Mutating a nanobody against a Bacteroidota WG repeat-containing protein

Target, a WG repeat-containing protein from Bacteroidota (possibly a single domain of it): MKMFLILTISLLSFHMVSAQLTPFKDKETQLYGYKSPTGAIIVAPQYSMANAFRNGMAAVNKGAVVKNVTANGGKWGFLDSAGHVAIPLIYDYVQDFRGDSARVVKGRKKYLIDKTGKVIDEIRRYEIIRHPDPIDWKAKQ

Starting nanobody, numbered sequentially rather than by an antibody scheme: EVQLVESGGGLVQAGESLRLSCAASGSDFFFNQMGWYRQPPGKQREGVAAILQNGDTLYAESVKGRFAISKANAKNTVYLQMNSLRPEDTAVYYCKVDVESVPYWGQGTQVTVSS

Structure prediction before any mutation:
Amino acid sequence: MKMFLILTISLLSFHMVSAQLTPFKDKETQLYGYKSPTGAIIVAPQYSMANAFRNGMAAVNKGAVVKNVTANGGKWGFLDSAGHVAIPLIYDYVQDFRGDSARVVKGRKKYLIDKTGKVIDEIRRYEIIRHPDPIDWKAKQ
Amino acid sequence: EVQLVESGGGLVQAGESLRLSCAASGSDFFFNQMGWYRQPPGKQREGVAAILQNGDTLYAESVKGRFAISKANAKNTVYLQMNSLRPEDTAVYYCKVDVESVPYWGQGTQVTVSS
């Protein structure tokens, strides 16, 4: 009887580990959280932007605001598959993880990081000249 | 280096439709967001519609229900379907693409809606 109980608990645990969290947007706050496949809220709404999980990591932004139909600002980091912050929200931009690494930007620098947030390469940011905002016609000079 | 090619503007009658296209060239970049902005005659530029990195869409209240933004997954192209056009929609329309937190702007395409 005890061996059958241990086996059934093992199977139940395996089922729950395979479930992937999905982002949702709370209508009242307009913030994103994450929920289980059964609809349980696992991460309370708190993020300005939230990506679907890719390769066990989800990119999230806190502090961005929508102004003039544009989402601006905030900082990016990553959640692990359990919905905990695995990589602190310190980046101006992140790409979703591709395999075991992601490209991230902080200030003028671009890095390749692993799933622990360790920098594994510094990629020179190609010379991106900020184009003038067309609203500011004086920048065309 | 990102280049944007806008097309689809023109002169139409009120109530008609237009579809704007903006193709972003360059094979190895990822978008933060893509969107459309317009500058009506004698007015400041205003946001029209955007697609965020997660696929969510934003619209100005003045176009909600009439305009639809979309993108082609494989083409780095954003579209603006403009239905039920009004004279107030007359403007130069600009696409904007944010690549790795750097904004790029198109040169604009004129849309004129006559009554």

All structures and binding effects here were predicted from modelled interfaces, and none was measured.

1. With A50→M and L52→Y in CDR2, predicted affinity rose above that of the starting design. The old side chains had only grazed target V69 and A71. M50 lay against target V69 and T70, while Y52 rested on target M49 and hydrogen-bonded to the V69 backbone. Framework Y37 also settled against target N68 and V69, shifting its backbone hydrogen bond from V69 to N68. The longer side chains seemed to fit this stretch better, and the pair became the baseline.

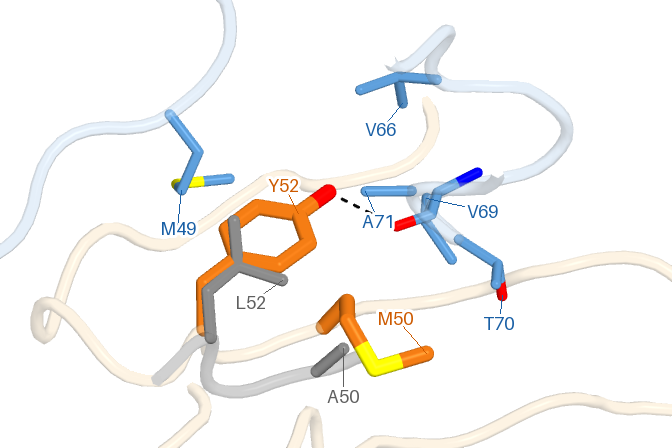
A50→M and L52→Y near target M49, V69, T70 and A71, with old side chains in gray, new ones in orange and target residues in blue. The close-ups each come from a single predicted structure, whose polar contacts are dashed; a bond that most other predictions lack is treated as absent in the text.

2. Owing to F31→Y in CDR1 and Y52→F, the modelled complex weakened. Y31 gained a hydrogen bond through its backbone to target Y93. F52 still reached target M49 but had no hydroxyl to offer the V69 backbone, and binder M50 and K96 both lost hold of target T70. The missing hydroxyl was the likelier cause, though it was not tested alone. Neither mutation was kept.

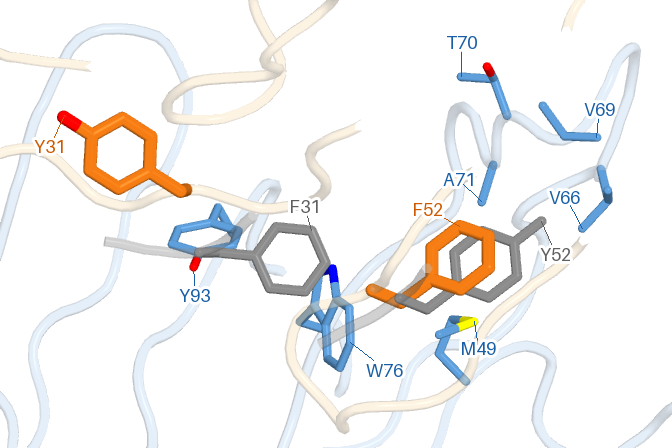
F31→Y and Y52→F with target M49, V69, T70 and Y93.

3. The predicted binding call for V102→I in CDR3 was no change. Valine had no lasting contact, and the longer isoleucine reached target loop residue I128. This hydrophobic touch apparently added little, so the baseline stood.

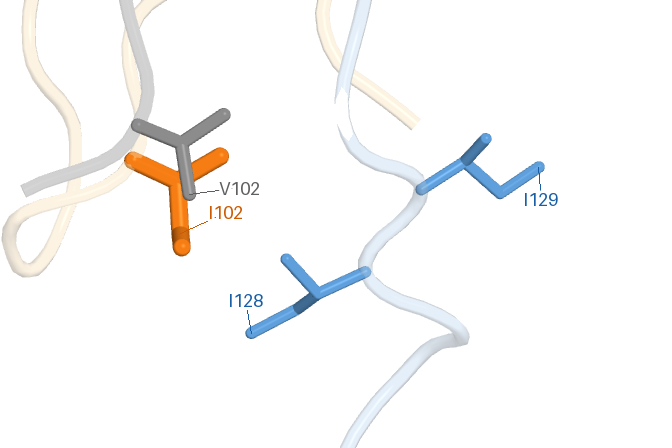
V102→I with target I128 and I129.

4. The candidate with M50→H, Y52→A and S101→E sank far below the baseline in predicted affinity and was dropped. It had no reliable pose from which to read new contacts. It had replaced both CDR2 side chains holding target V69, and put an acid in CDR3 where serine had brushed target D92. Lost packing and charge repulsion were both plausible causes.

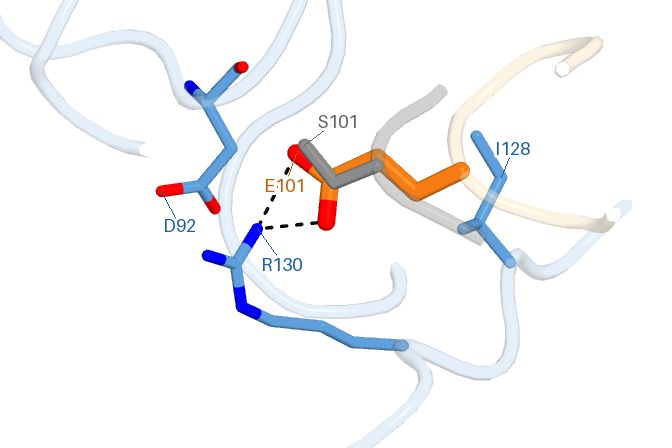
S101→E with target D92, I128 and R130.

5. With M50→N, N54→V and K96→L, the computed complex weakened greatly, and the baseline stayed. The nanobody could not be placed with confidence. M50 had covered target V69 and T70, N54 in CDR2 had hydrogen-bonded to target Y32 and the A50 backbone, and K96 in CDR3 to target T70. Valine and leucine side chains cannot make such bonds, but the blame could not be divided among the mutations.

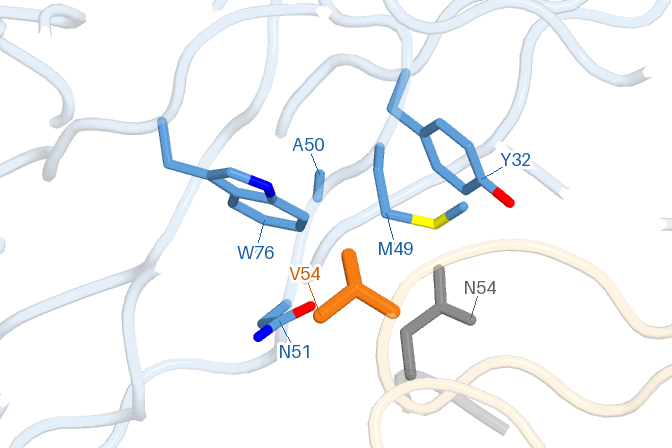
N54→V, laid onto the earlier design's pose, with target Y32, A50 and N51.

6. For F30→I and F31→I in CDR1, the binding prediction was essentially unchanged. F30 had leaned on target Q95, whereas I30 spread across the strand residues Y93, V94, Q95 and R103. I31 gave up a faint contact with target Y93, and binder E100 gained a salt bridge to target R125. The broader contact brought no net benefit, and the pair was set aside.

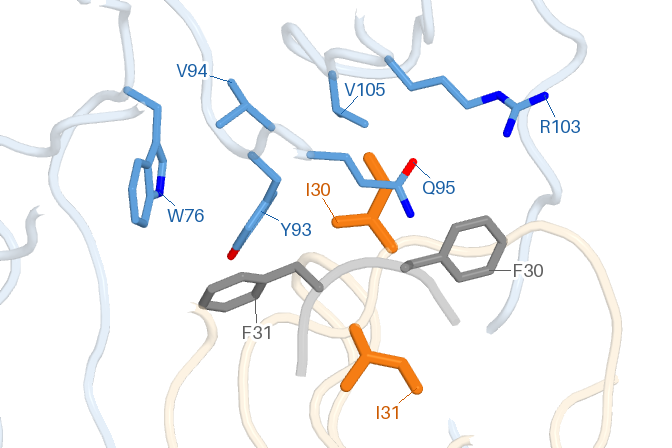
F30→I and F31→I with target Y93, V94, Q95 and R103.

7. The affinity predicted for D56→L, Y59→H and Y104→S fell far below the baseline. No dependable pose emerged. In CDR2, D56 had lain against target Y32 and hydrogen-bonded to it, while Y59 had only skimmed target V69. In CDR3, Y104 had rested on target H131. Losing either the polar bond or that aromatic contact could have mattered, and none of these mutations was kept.

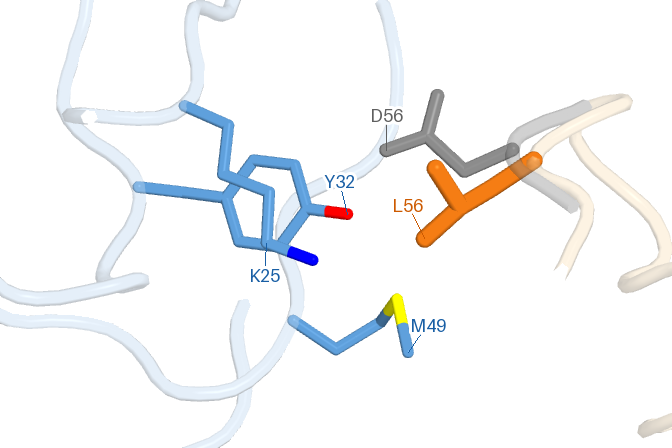
D56→L, laid onto the earlier design's pose, with target K25, Y32 and M49.

8. Owing to Y52→A alone, the modelled complex became much weaker. Alanine reached neither target M49 nor the V69 backbone. The damage also spread: binder Y37 lost its packing against target N68 and V69, and binder M50 drew away from T70. The tyrosine thus appeared to seat its neighbours as well as itself, and its loss may have been enough to explain candidate 4. Y52 stayed.

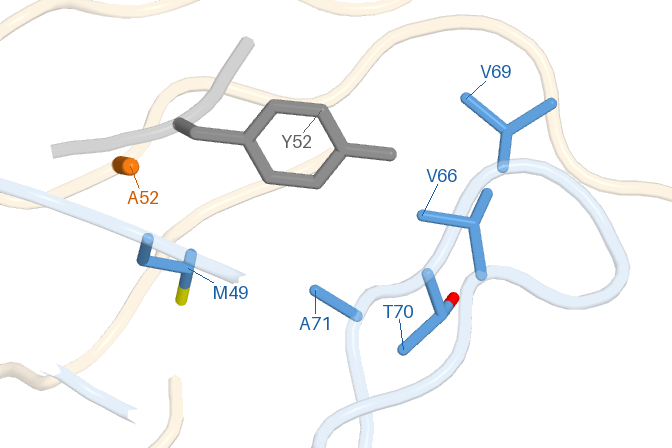
Y52→A with target M49, V66, V69, T70 and A71.

9. The computed call for N54→R and S101→H was a large loss, so both were discarded. The model gave no trustworthy placement. Arginine may have been too long for the spot where asparagine had bonded to target Y32 and the A50 backbone, though the bulkier histidine near target D92 could also have contributed.

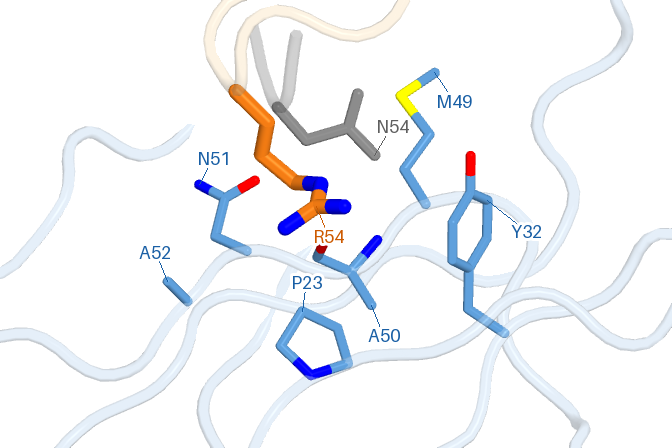
N54→R with target Y32, M49, A50 and N51.

10. With N54→S, V102→I and P103→S, expected affinity climbed above the baseline. S54 gave up the asparagine's hydrogen bonds and sat against target loop residue N51, while positions 102 and 103 had no lasting contact before or after. Elsewhere, binder Y52 met target A71, Q53 hydrogen-bonded to target N51, and the E100 backbone bonded to target Y93. A smaller residue at 54, or a CDR3 freed of its proline, may have let the loops settle, but neither was isolated. All three mutations entered the baseline.

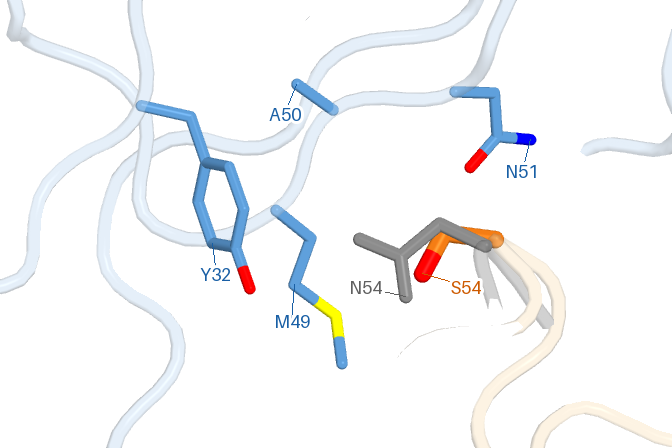
N54→S with target Y32, M49, A50 and N51.

11. Owing to L58→G in CDR2, the predicted complex strengthened. Leucine had lain against target V69, which glycine scarcely reached. Packing was also lost between binder M50 and target T70, binder Y52 and target M49, and binder D56 and target Y32. The contacts did not explain the gain, although relief of crowding or a freer backbone was possible. G58 was carried forward.

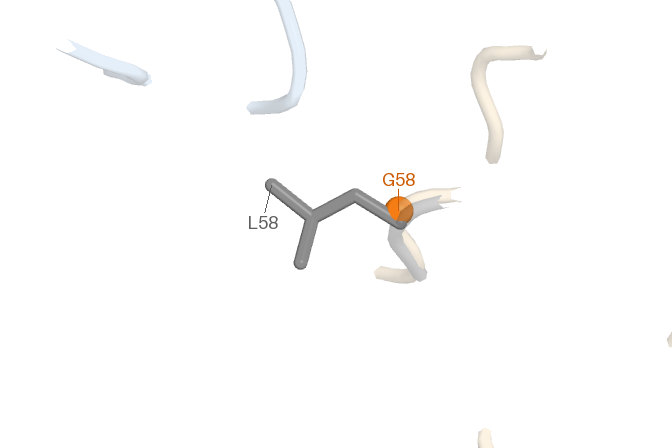
L58→G, with the old binder laid onto the new pose and no target residue close enough to be drawn.

12. The binding forecast for F30→I and M50→A was a loss. I30 again spread beyond the phenylalanine's contacts, adding target Y93, R103 and V104. Alanine at 50 still touched target V69, but binder Y37 came away from target N68, and K96 lost its bond to target T70. Since F30→I had been tolerated in candidate 6, the likelier problem was that methionine had supported these neighbours. The baseline was retained.

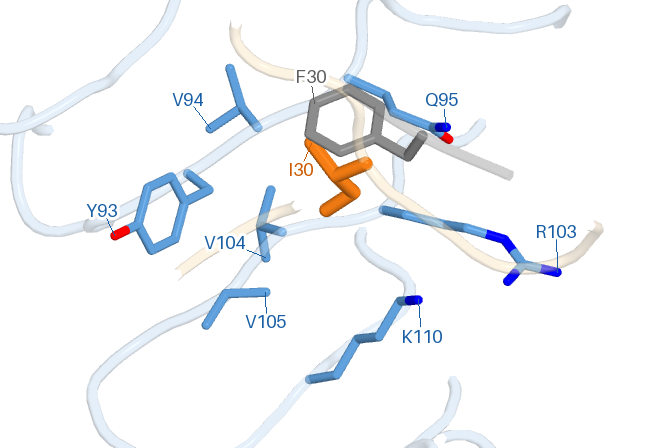
F30→I, with the old binder laid onto the new pose, beside target Y93, V94, Q95, R103 and V104.

13. The Y52→V candidate's predicted affinity dropped far below the baseline. Tyrosine had bonded to the target V69 backbone and rested on A71, and with valine no credible pose was found. As with alanine, a short nonpolar side chain presumably could neither span the gap nor supply the bond, so Y52 remained.

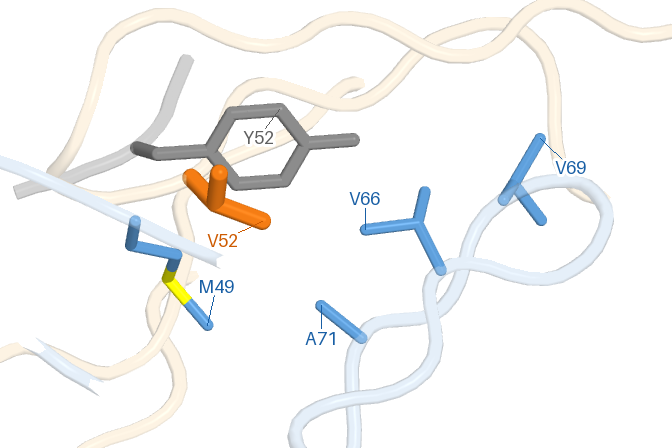
Y52→V with target M49, V66, V69 and A71.

14. With F30→I and I102→T, the computed complex held about as well as before. I30 added target Y93 and R103 to the V94 and Q95 contacts of F30. Threonine lost the contact with target I128 that I102 made in this baseline. Both positions seemed permissive, which pointed further to M50→A as the trouble in candidate 12. The baseline did not change.

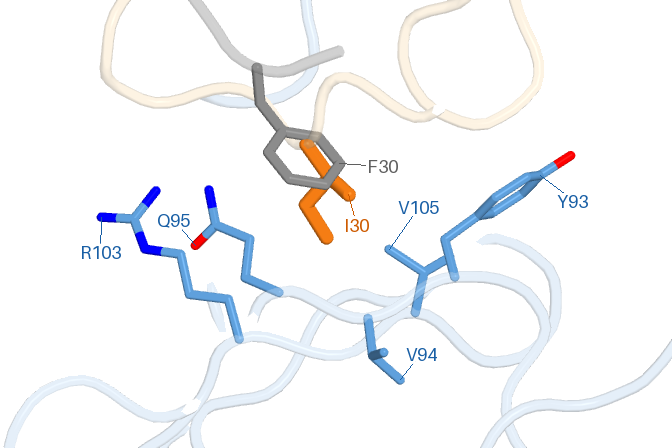
F30→I with target Y93, V94, Q95, R103 and V105.

15. The predicted verdict on S54→D was a large loss. Serine had sat against target N51, and aspartate left no reliable pose. Because the similarly sized asparagine had been accommodated earlier, charge was the more likely problem, perhaps from being buried near the target A50 backbone or lying close to binder D56. S54 was kept.

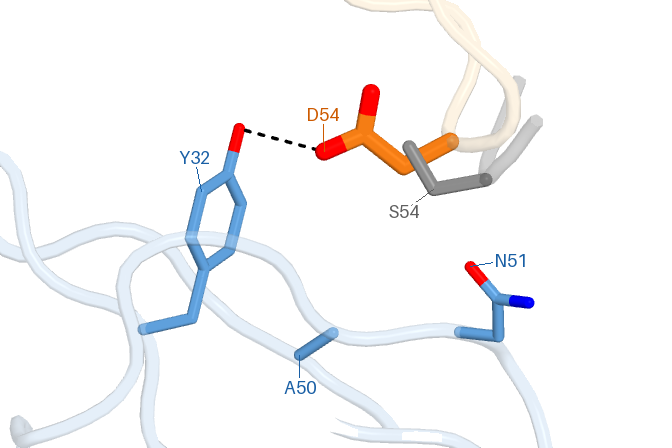
S54→D with target Y32, A50 and N51.

16. With Q53→W in CDR2, modelled affinity fell far beneath the baseline. Glutamine had hydrogen-bonded to the backbone of target V94, and the tryptophan candidate could not be confidently placed. The rigid indole was probably too bulky to reach that strand in the same way, and the mutation was rejected.

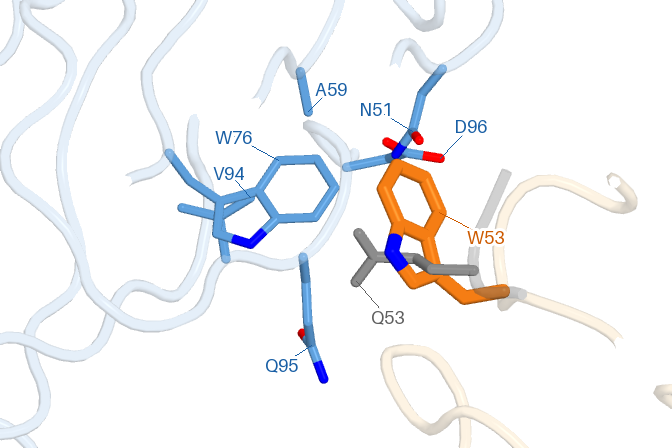
Q53→W, laid onto the earlier design's pose, with target N51, W76, V94 and Q95.

The best design was candidate 11, carrying A50→M, L52→Y, N54→S, L58→G, V102→I and P103→S. It was predicted to bind far better than the start, with a confidently modelled interface.

Final nanobody: EVQLVESGGGLVQAGESLRLSCAASGSDFFFNQMGWYRQPPGKQREGVAMIYQSGDTGYAESVKGRFAISKANAKNTVYLQMNSLRPEDTAVYYCKVDVESISYWGQGTQVTVSS

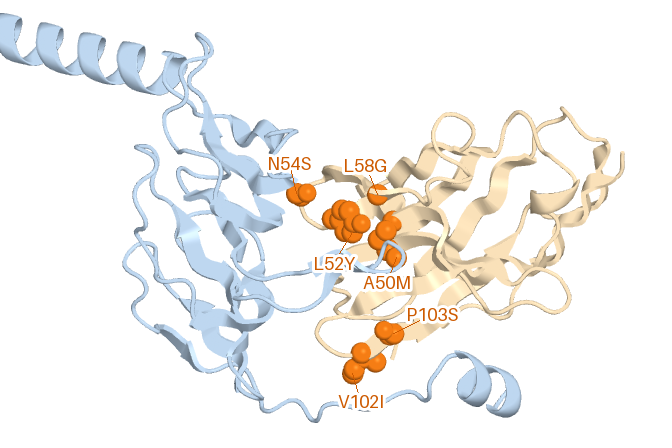
The whole final complex, with the target in pale blue, the binder in pale orange and side chains that differ from the start as orange spheres.

Overall, the predictions favored a binder that gripped the target stretch from N68 to A71. The clearest need was tyrosine at binder position 52, with a ring against target A71 and a hydroxyl for the V69 backbone. Methionine appeared to be preferred at 50, against V69. Binder Q33, Y37, G47 and K96 completed the hydrogen bonding along that stretch, although none was varied alone.

Nearby, the models favored a slender polar glutamine at binder 53 for the target V94 backbone, a small uncharged polar residue at 54 beside target N51, and glycine over leucine at 58. Binder D56 kept its bond to target Y32, and E100 its salt bridge to target K110, though their individual worth was not established. Binder positions 30 and 102 tolerated substitution, but extra hydrophobic contact there brought no predicted gain. The changes to avoid were a short side chain at 52, tryptophan at 53 and aspartate at 54, and, less certainly, removing the hydroxyl at 52 or shortening M50.